# Mutating an antibody Fv against cytochrome c oxidase assembly factor 4-like

The target is cytochrome c oxidase assembly factor 4-like, mitochondrial, from Percomorphaceae.

Target sequence: MASPSPHDRSRKDDEDDPVEQMISRTGCAELHYAVQDCMAEHQDWRVCQTQVQAFKDCMMNFQNRRKEQLKKQQVSTDSAAR

Starting Fv, numbered sequentially along each chain: VH: QVQLVQSGAEVKKPGSSVKVSCKASGGTSSYSRISWVRQAPGQGLEWMGWIIQPFFLQNYAQKFQGRVIITADESSNTAYMELNSLKSEDTAVYYCAKNRDPKSGTYLWSYPIVLDIWGQGTMVTVSS VL: DIVLTQTPLSLPVSLGDQASISCRSSQSFLDKKGKKYFHWYLQKPGQSPKLLIYKASNRDSGVPDRFSGSGSGTDFTLKISRVEAEDLGVYFCSQDERGLSLTFGAGTKLELK

A model of the two together, with the target as the first chain:
């Protein structure tokens, strides 16, 4: 019998899901958990649109930051090459 | 039934960038994973990365980290692959491919990478 | 990183022959439910690749039953019981890293003798 904690969220048998591990490195893990909790409770993604949008916004912000970092690296490389 | 239509062939110089589009039509899906796969002339298939459109979640093959950016525009049902700092070795046909969606009762990411619908391919030629 | 060794690279056949293609992965990917993260694709001349077999043994819709896939762990096999002209092309195996990434084998060209 599992001994749950307030922060332990047993979503499936595969606790080492590599995609979930990847999400945890983006800073959006808690919003991802909110989507999973809503879908587990309601089994209808249309009910979960608030959670889905919040997670998507977090991921889009992560993408924008990464894209901006790539632009800075490209500018620095060009300047150094001159 | 979903169809993937890609942008037309491109000829590029080394050091430039290319952005290939992949428009999905003929269906509605609340969850969609699109992969990009390339094939150099006479060579095999090489997976480049994927995006899960509703969440803007991406992953890339290590070989392409830092050079490839995969994005999507849900309003137009279009995914994009941008490859930067092109070299002659990047000459290839670039395919987009749709992943089979998970069945009801599974988590969003637990389904394997199963590419069941492919675009027609976009030839990108990189020459001096 | 995963290395897929696909054999043979060229498989000349006569129509009606049985064909067998092997693929060996440097790593095995299983989840607790025993899913097999291994898939087969066929690319006919001048065409995009098409899904043939998924999760080692499941035929995609419209794939004839003369195609069968088997295997587990690191060793996987695709068999064609009676080769027809429409089966000619390049067969690619693929190893799926549990939804994270995909690796393709080098391909096996099925061609007429």

Every structure here, and every gain, loss or tie, is a computed estimate rather than a measurement.

## Trial 1: heavy Phe56Leu, light Lys32Arg

Problem: The starting design is the first reference, the running best against which a trial is compared. Heavy Phe56, in CDR-H2, rests against target Lys56 and Met60, while light Lys32, in CDR-L1, has no consistent partner. What do Leu and Arg do in their places?

Solution: The variant scores below the reference. It cannot be placed reliably on the target, so its contacts are unknown. Leucine may cover less of the Lys56 and Met60 surface than a ring does.

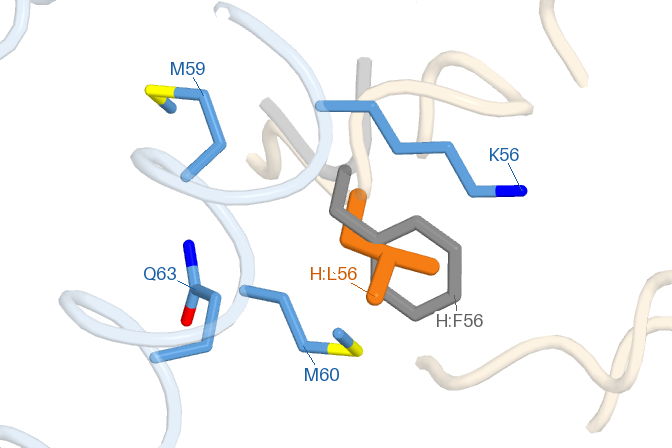
Heavy Phe56Leu near target Lys56, Met59, Met60 and Gln63, with the old side chain gray, the new one orange and target residues blue. In every panel, a dashed line is a polar contact in that particular model; the description keeps to bonds found in a majority of the models.

## Trial 2: heavy Phe56His, heavy Leu57Phe, light Asp31Asn

Problem: Next to heavy Phe56, heavy Leu57 lies against target Met22, Ile23 and Met59. Light Asp31 makes no regular contact. How do His, Phe and Asn fare?

Solution: They rank far lower, with no dependable pose. Histidine may be too polar beside target Met60, or phenylalanine too bulky for the space that leucine fills.

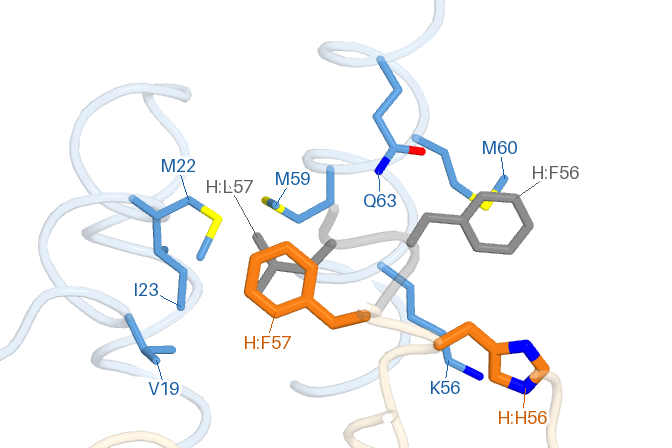
Heavy Leu57Phe and Phe56His with target Met22, Ile23, Lys56, Met59 and Met60.

## Trial 3: heavy Ser30Asn, light Lys33Phe, light Leu100Val

Problem: Heavy Ser30, in CDR-H1, has no stable contact, light Lys33 grazes target Asp13, and light Leu100, in CDR-L3, sits against target Pro18 and Met22. What follows from changing all three?

Solution: The calculation strongly disfavors the set and leaves its placement uncertain. Valine's shorter reach and the loss of a positive charge near an acidic loop are both plausible causes.

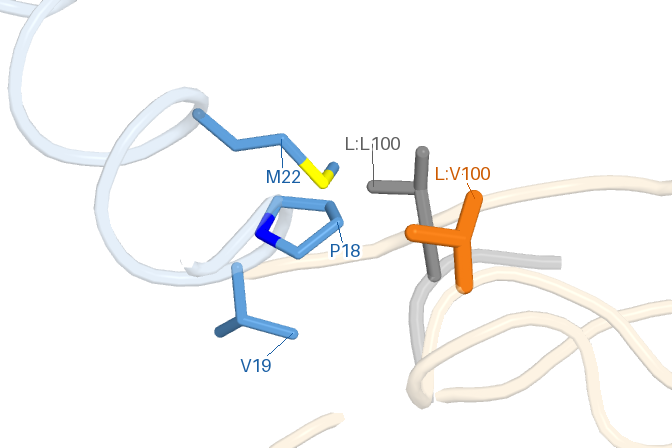
Light Leu100Val beside target Pro18, Val19 and Met22.

## Trial 4: heavy Tyr107Ala, heavy Leu108Ala

Problem: In CDR-H3, heavy Tyr107 touches target Gln36 and heavy Leu108 touches target Met39. What happens when both shrink to alanine?

Solution: The modelled interaction gets weaker. Neither alanine keeps hold of the target, and heavy Trp109 loses target Ile23. Light Arg98 gains a salt bridge to target Asp16, which apparently cannot repay the lost packing.

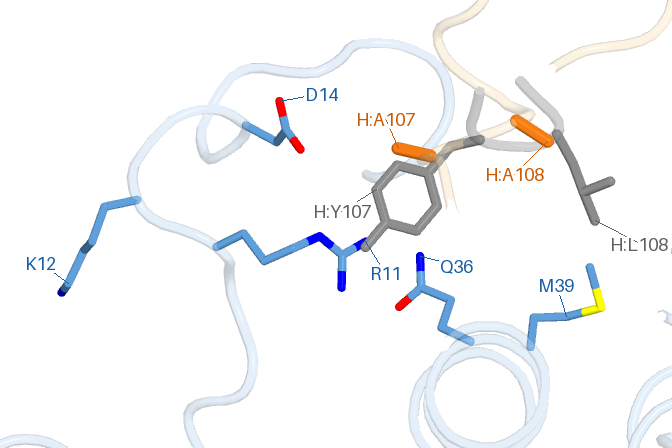
Heavy Tyr107Ala and Leu108Ala with target Gln36 and Met39.

## Trial 5: heavy Ser30Asn, heavy Leu57Pro, light Leu100Asp

Problem: Heavy Ser30 has no fixed partner, while heavy Leu57 and light Leu100 both meet target Met22 and its nonpolar neighbors. How does the design respond to Asn, Pro and Asp?

Solution: It scores far below the reference, and no trustworthy pose emerges. Proline could distort CDR-H2, and aspartate would bring negative charge to a nonpolar patch flanked by acidic residues.

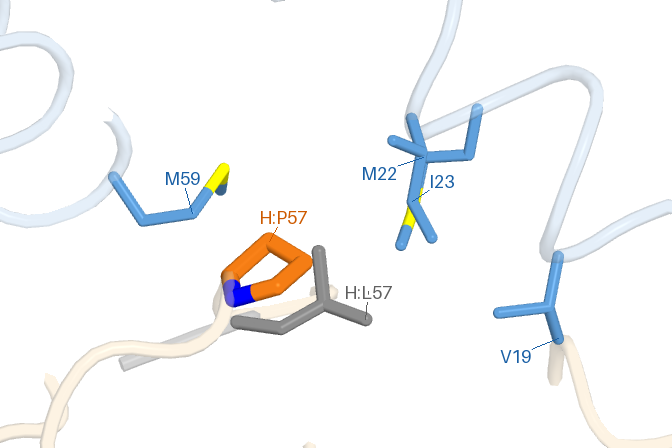
Heavy Leu57Pro, laid onto the earlier design's pose, with target Val19, Met22, Ile23 and Met59.

## Trial 6: heavy Tyr107Phe, light Lys32Arg, light Leu100Asn

Problem: Heavy Tyr107 contacts target Gln36, light Lys32 has no regular partner, and light Leu100 covers target Pro18 and Met22. Where does this combination rank?

Solution: It ranks lower, and its position on the target is unresolved. Polar asparagine probably suits Pro18 and Met22 poorly, though the two conservative mutations may contribute.

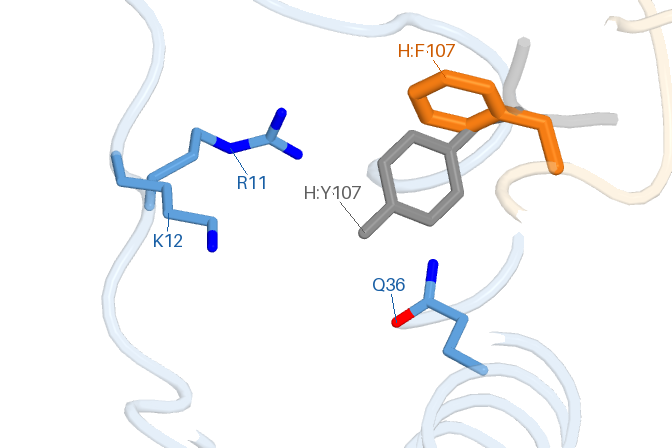
Heavy Tyr107Phe with target Arg11, Lys12 and Gln36.

## Trial 7: heavy Phe56Tyr, heavy Tyr111Lys

Problem: Heavy Phe56 leans on target Lys56 and Met60. Heavy Tyr111, in CDR-H3, has no lasting contact. What comes of adding a hydroxyl to one and making the other lysine?

Solution: The pair is expected to enhance affinity and becomes the reference. The pose shifts: heavy Tyr56 meets target Met60 and forms a backbone hydrogen bond with target Gln63, while heavy Lys111 makes a salt bridge to target Asp17. Heavy Pro54 and Phe55 now reach target Lys56, but heavy Gln58 and Tyr107 lose their glutamine partners. Keeping a large ring while matching a target charge may explain the gain, though neither mutation is tested alone.

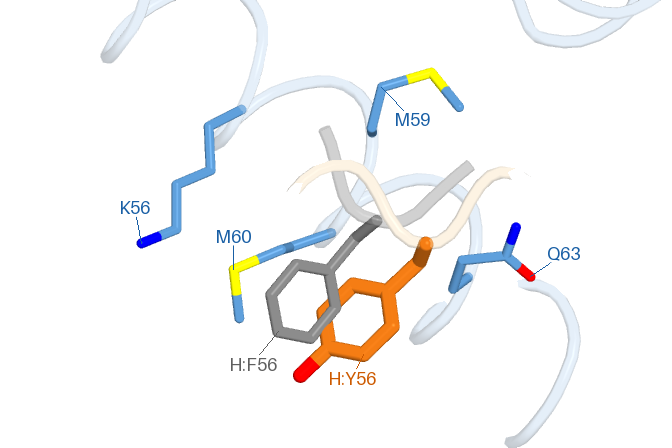
Heavy Phe56Tyr among target Lys56, Met59, Met60 and Gln63.

## Trial 8: heavy Ser30Lys, heavy Tyr31Arg, heavy Thr106Gly

Problem: In the new reference, heavy Ser30 remains unengaged. Heavy Tyr31 touches target Trp45 and Val52 and hydrogen-bonds to target Gln49, and heavy Thr106 touches target Gln43. What is the effect of Lys, Arg and Gly?

Solution: The calculation favors them, and all three are carried forward. The pose moves again, with heavy Arg31, Pro54 and Phe55 against target Trp45 and heavy Lys30 just brushing it. Heavy Gln58 regains its hydrogen bond to target Gln63, while heavy Gly106 has no steady partner and several older contacts vanish. Gathering around the broad tryptophan ring may outweigh those losses.

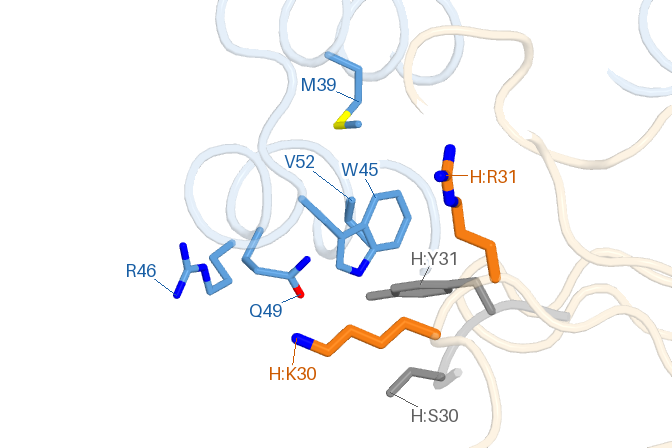
Heavy Tyr31Arg and Ser30Lys near target Trp45, Gln49 and Val52.

## Trial 9: heavy Phe55Trp, heavy Leu57Pro, light Leu100Phe

Problem: Heavy Phe55 nestles against target Trp45, Val52 and Phe55. Heavy Leu57 spans target Met22, Ile23 and Met59, and light Leu100 touches target Pro18. How do two larger rings and a proline compare?

Solution: The modelled interaction gets much weaker. Heavy Trp55 trades its hydrophobic partners for target Lys56, and heavy Pro57 keeps only target Met59. Light Phe100 adds target Val19 and Met22, so the damage more likely lies in CDR-H2.

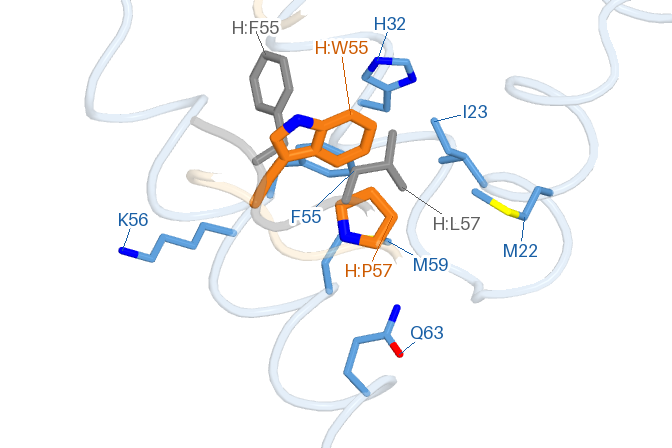
Heavy Phe55Trp and Leu57Pro with target Met22, Ile23, Phe55, Lys56 and Met59.

## Trial 10: heavy Leu57Ile, heavy Gln58Val, heavy Pro112Arg

Problem: Heavy Leu57 contacts target Met22, Ile23 and Met59, and heavy Gln58 hydrogen-bonds to target Gln63. Heavy Pro112, in CDR-H3, has no consistent partner. What do Ile, Val and Arg bring?

Solution: This variant scores above the reference and replaces it. Heavy Ile57 exchanges target Met22 for Phe55, heavy Val58 rests against target Gln63 without the hydrogen bond, and heavy Arg112 finds no regular contact. Heavy Pro54 and Phe55 leave target Trp45, while heavy framework residues Tyr60 and Gln65 gain hydrogen bonds with target Arg66. The two β-branched side chains may seat CDR-H2 and the adjoining framework more snugly.

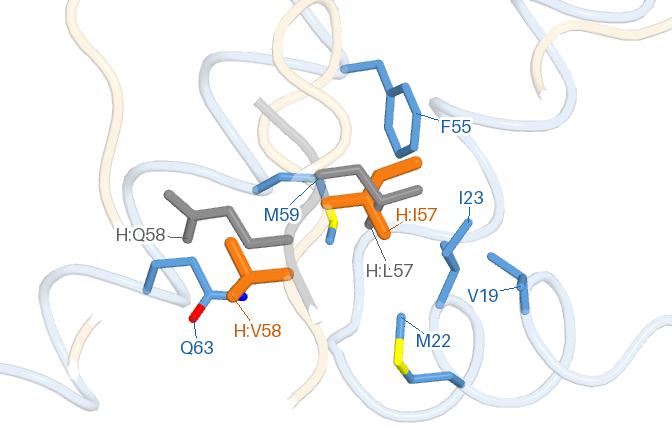
Heavy Leu57Ile and Gln58Val with target Met22, Ile23, Phe55, Met59 and Gln63.

## Trial 11: heavy Trp50Ile, heavy Ile57Val, light Tyr37Arg

Problem: Heavy Trp50, in CDR-H2, touches target Val19, and heavy Ile57 touches target Ile23, Phe55 and Met59. Light Tyr37, in CDR-L1, has no stable contact. How does the variant score?

Solution: It falls far below the reference. Heavy Ile50 and light Arg37 make no regular contact, and heavy Val57 reaches only target Met22 and Met59. Heavy Asn59 and Leu108 also lose target Met22 and Val35, respectively. The smaller side chains probably leave the hydrophobic center underfilled.

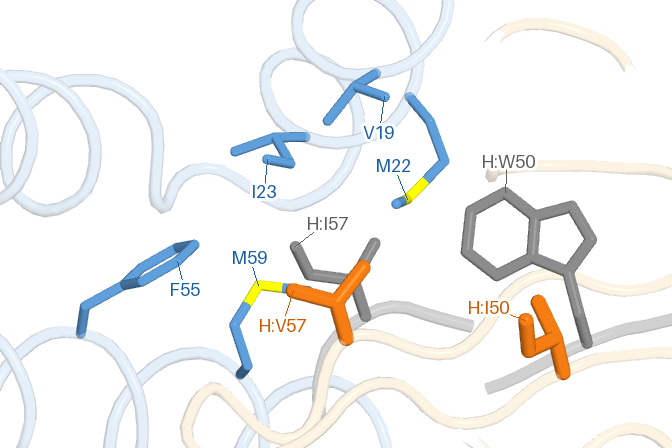
Heavy Ile57Val and Trp50Ile near target Val19, Met22, Ile23, Phe55 and Met59.

## Trial 12: heavy Trp109Tyr, light Asp31Ser

Problem: Heavy Trp109, in CDR-H3, spreads across target Val19, Glu20, Ile23 and His32, while light Asp31 has no fixed partner. What changes with Tyr and Ser?

Solution: The ranking is about level, and the reference stays. Heavy Tyr109 keeps target Val19 and hydrogen-bonds to target Asp17, while light Ser31 stays unengaged. Heavy Lys111 loses its salt bridge, and light Arg98 its hydrogen bond to the target Asp16 backbone. The contacts do not readily explain why these losses cost so little.

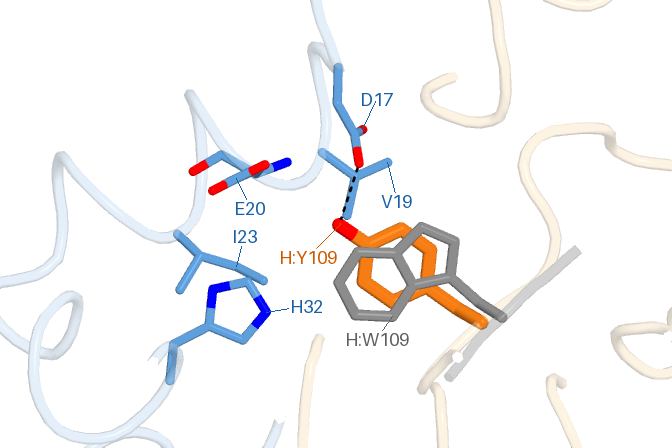
Heavy Trp109Tyr with target Asp17, Val19, Glu20, Ile23 and His32.

## Trial 13: heavy Asn59His, light Leu100Lys

Problem: Heavy Asn59, in CDR-H2, lies against target Met22, and light Leu100 against target Pro18 and Val19. What should histidine and lysine do here?

Solution: Together they are expected to reduce affinity sharply. Heavy His59 retains target Met22, but light Lys100 holds only target Pro18. Heavy Ile57 loses target Phe55 and Met59, and heavy Val58 loses target Gln63. A charge on the nonpolar patch, or the bulkier histidine, may unseat CDR-H2.

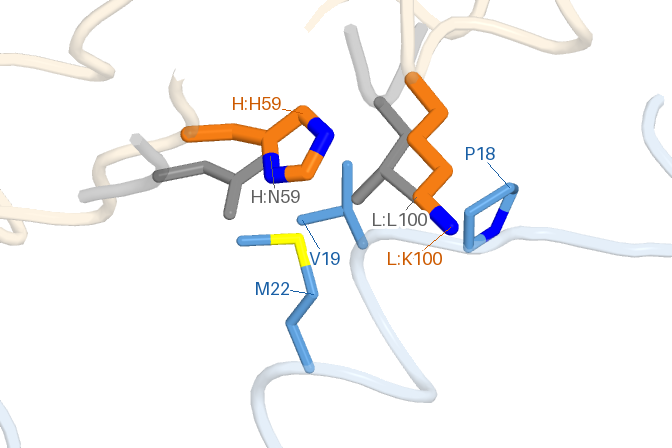
Light Leu100Lys and heavy Asn59His beside target Pro18, Val19 and Met22.

## Trial 14: heavy Tyr107His, light Asp31Glu, light Tyr37Arg

Problem: In the current reference, none of these three residues touches the target consistently. Does replacing them matter?

Solution: The modelled interaction is essentially unchanged, and the reference is kept. Heavy His107 and light Arg37 remain without partners. Light Glu31 approaches the like-charged target Glu15, while heavy Pro54 and Phe55 return to target Trp45. These effects may be small or may cancel.

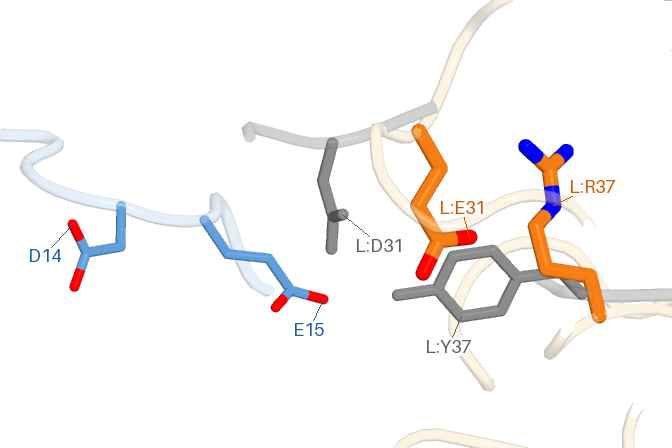
Light Asp31Glu and Tyr37Arg with target Asp14 and Glu15.

## Trial 15: heavy Val58His, light Asp31Ser, light Leu100Tyr

Problem: Heavy Val58 rests against target Gln63, light Asp31 has no regular contact, and light Leu100 meets target Pro18 and Val19. How do His, Ser and Tyr rank?

Solution: They rank much lower, so the reference stands. In a shifted pose, heavy His58 only skims target Met22 and Gln63, and light Tyr100 swaps target Val19 for Met22. Heavy Ile57 loses target Phe55, and heavy Tyr60 loses target Arg66. Since light Asp31Ser was tolerated in trial 12, the new rings are the likelier causes.

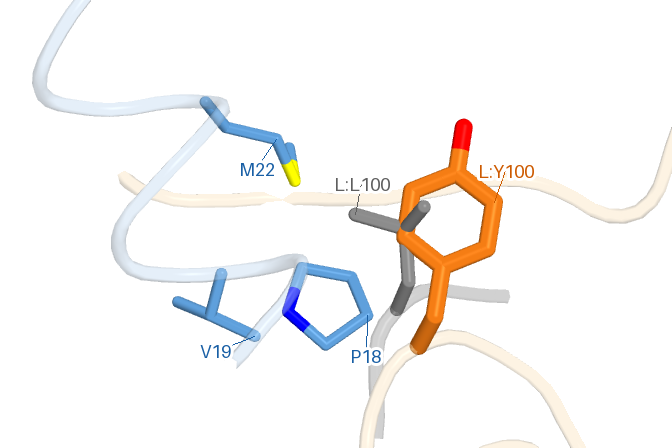
Light Leu100Tyr near target Pro18, Val19 and Met22.

## The resulting design

The best design is the one from trial 10, which ranks far higher than the start and has a confidently predicted interface. It carries heavy Ser30Lys, Tyr31Arg, Phe56Tyr, Leu57Ile, Gln58Val, Thr106Gly, Tyr111Lys and Pro112Arg, with the light chain unchanged.

Final sequence: VH: QVQLVQSGAEVKKPGSSVKVSCKASGGTSKRSRISWVRQAPGQGLEWMGWIIQPFYIVNYAQKFQGRVIITADESSNTAYMELNSLKSEDTAVYYCAKNRDPKSGGYLWSKRIVLDIWGQGTMVTVSS VL: DIVLTQTPLSLPVSLGDQASISCRSSQSFLDKKGKKYFHWYLQKPGQSPKLLIYKASNRDSGVPDRFSGSGSGTDFTLKISRVEAEDLGVYFCSQDERGLSLTFGAGTKLELK

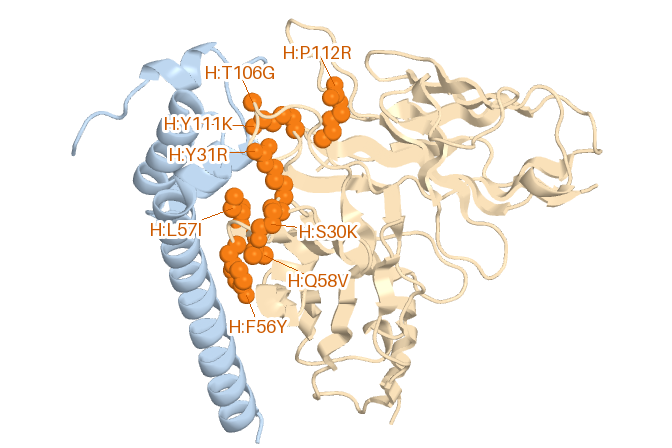
The final complex, with the target pale blue, the binder pale orange and side chains that differ from the start as orange spheres.

## What this target wants from a binder

The predictions favor closely fitted hydrophobic side chains against the target's helices, although every mutation was tested alongside others. Heavy Phe55 covers target Val52 and Phe55, heavy Tyr56 supplies a large ring at target Met60 and Gln63, and heavy Ile57 fills the space between target Ile23, Phe55 and Met59, with a compact Val58 beside it. Heavy Trp50, Leu108 and Trp109 and light Leu100 extend the coverage to target Pro18, Val19, His32 and Val35. Tyrosine appears tolerable at heavy 109.

Around this center, the predictions favor complementary polar groups. Heavy Lys111 and light Lys33 and Arg98 meet the acidic target loop at Asp17, Asp13 and Asp16, respectively. The heavy framework adds a salt bridge from Glu74 to target Lys56 and hydrogen bonds to target Arg66.

The calculation disfavors the variants that shrink heavy Trp50 or Leu108, enlarge heavy Phe55, put Leu or His at heavy 56, put Pro, Phe or Val at heavy 57, or put His at heavy 58 or 59. Every variant replacing light Leu100 also ranks lower, so leucine is the best-supported choice there.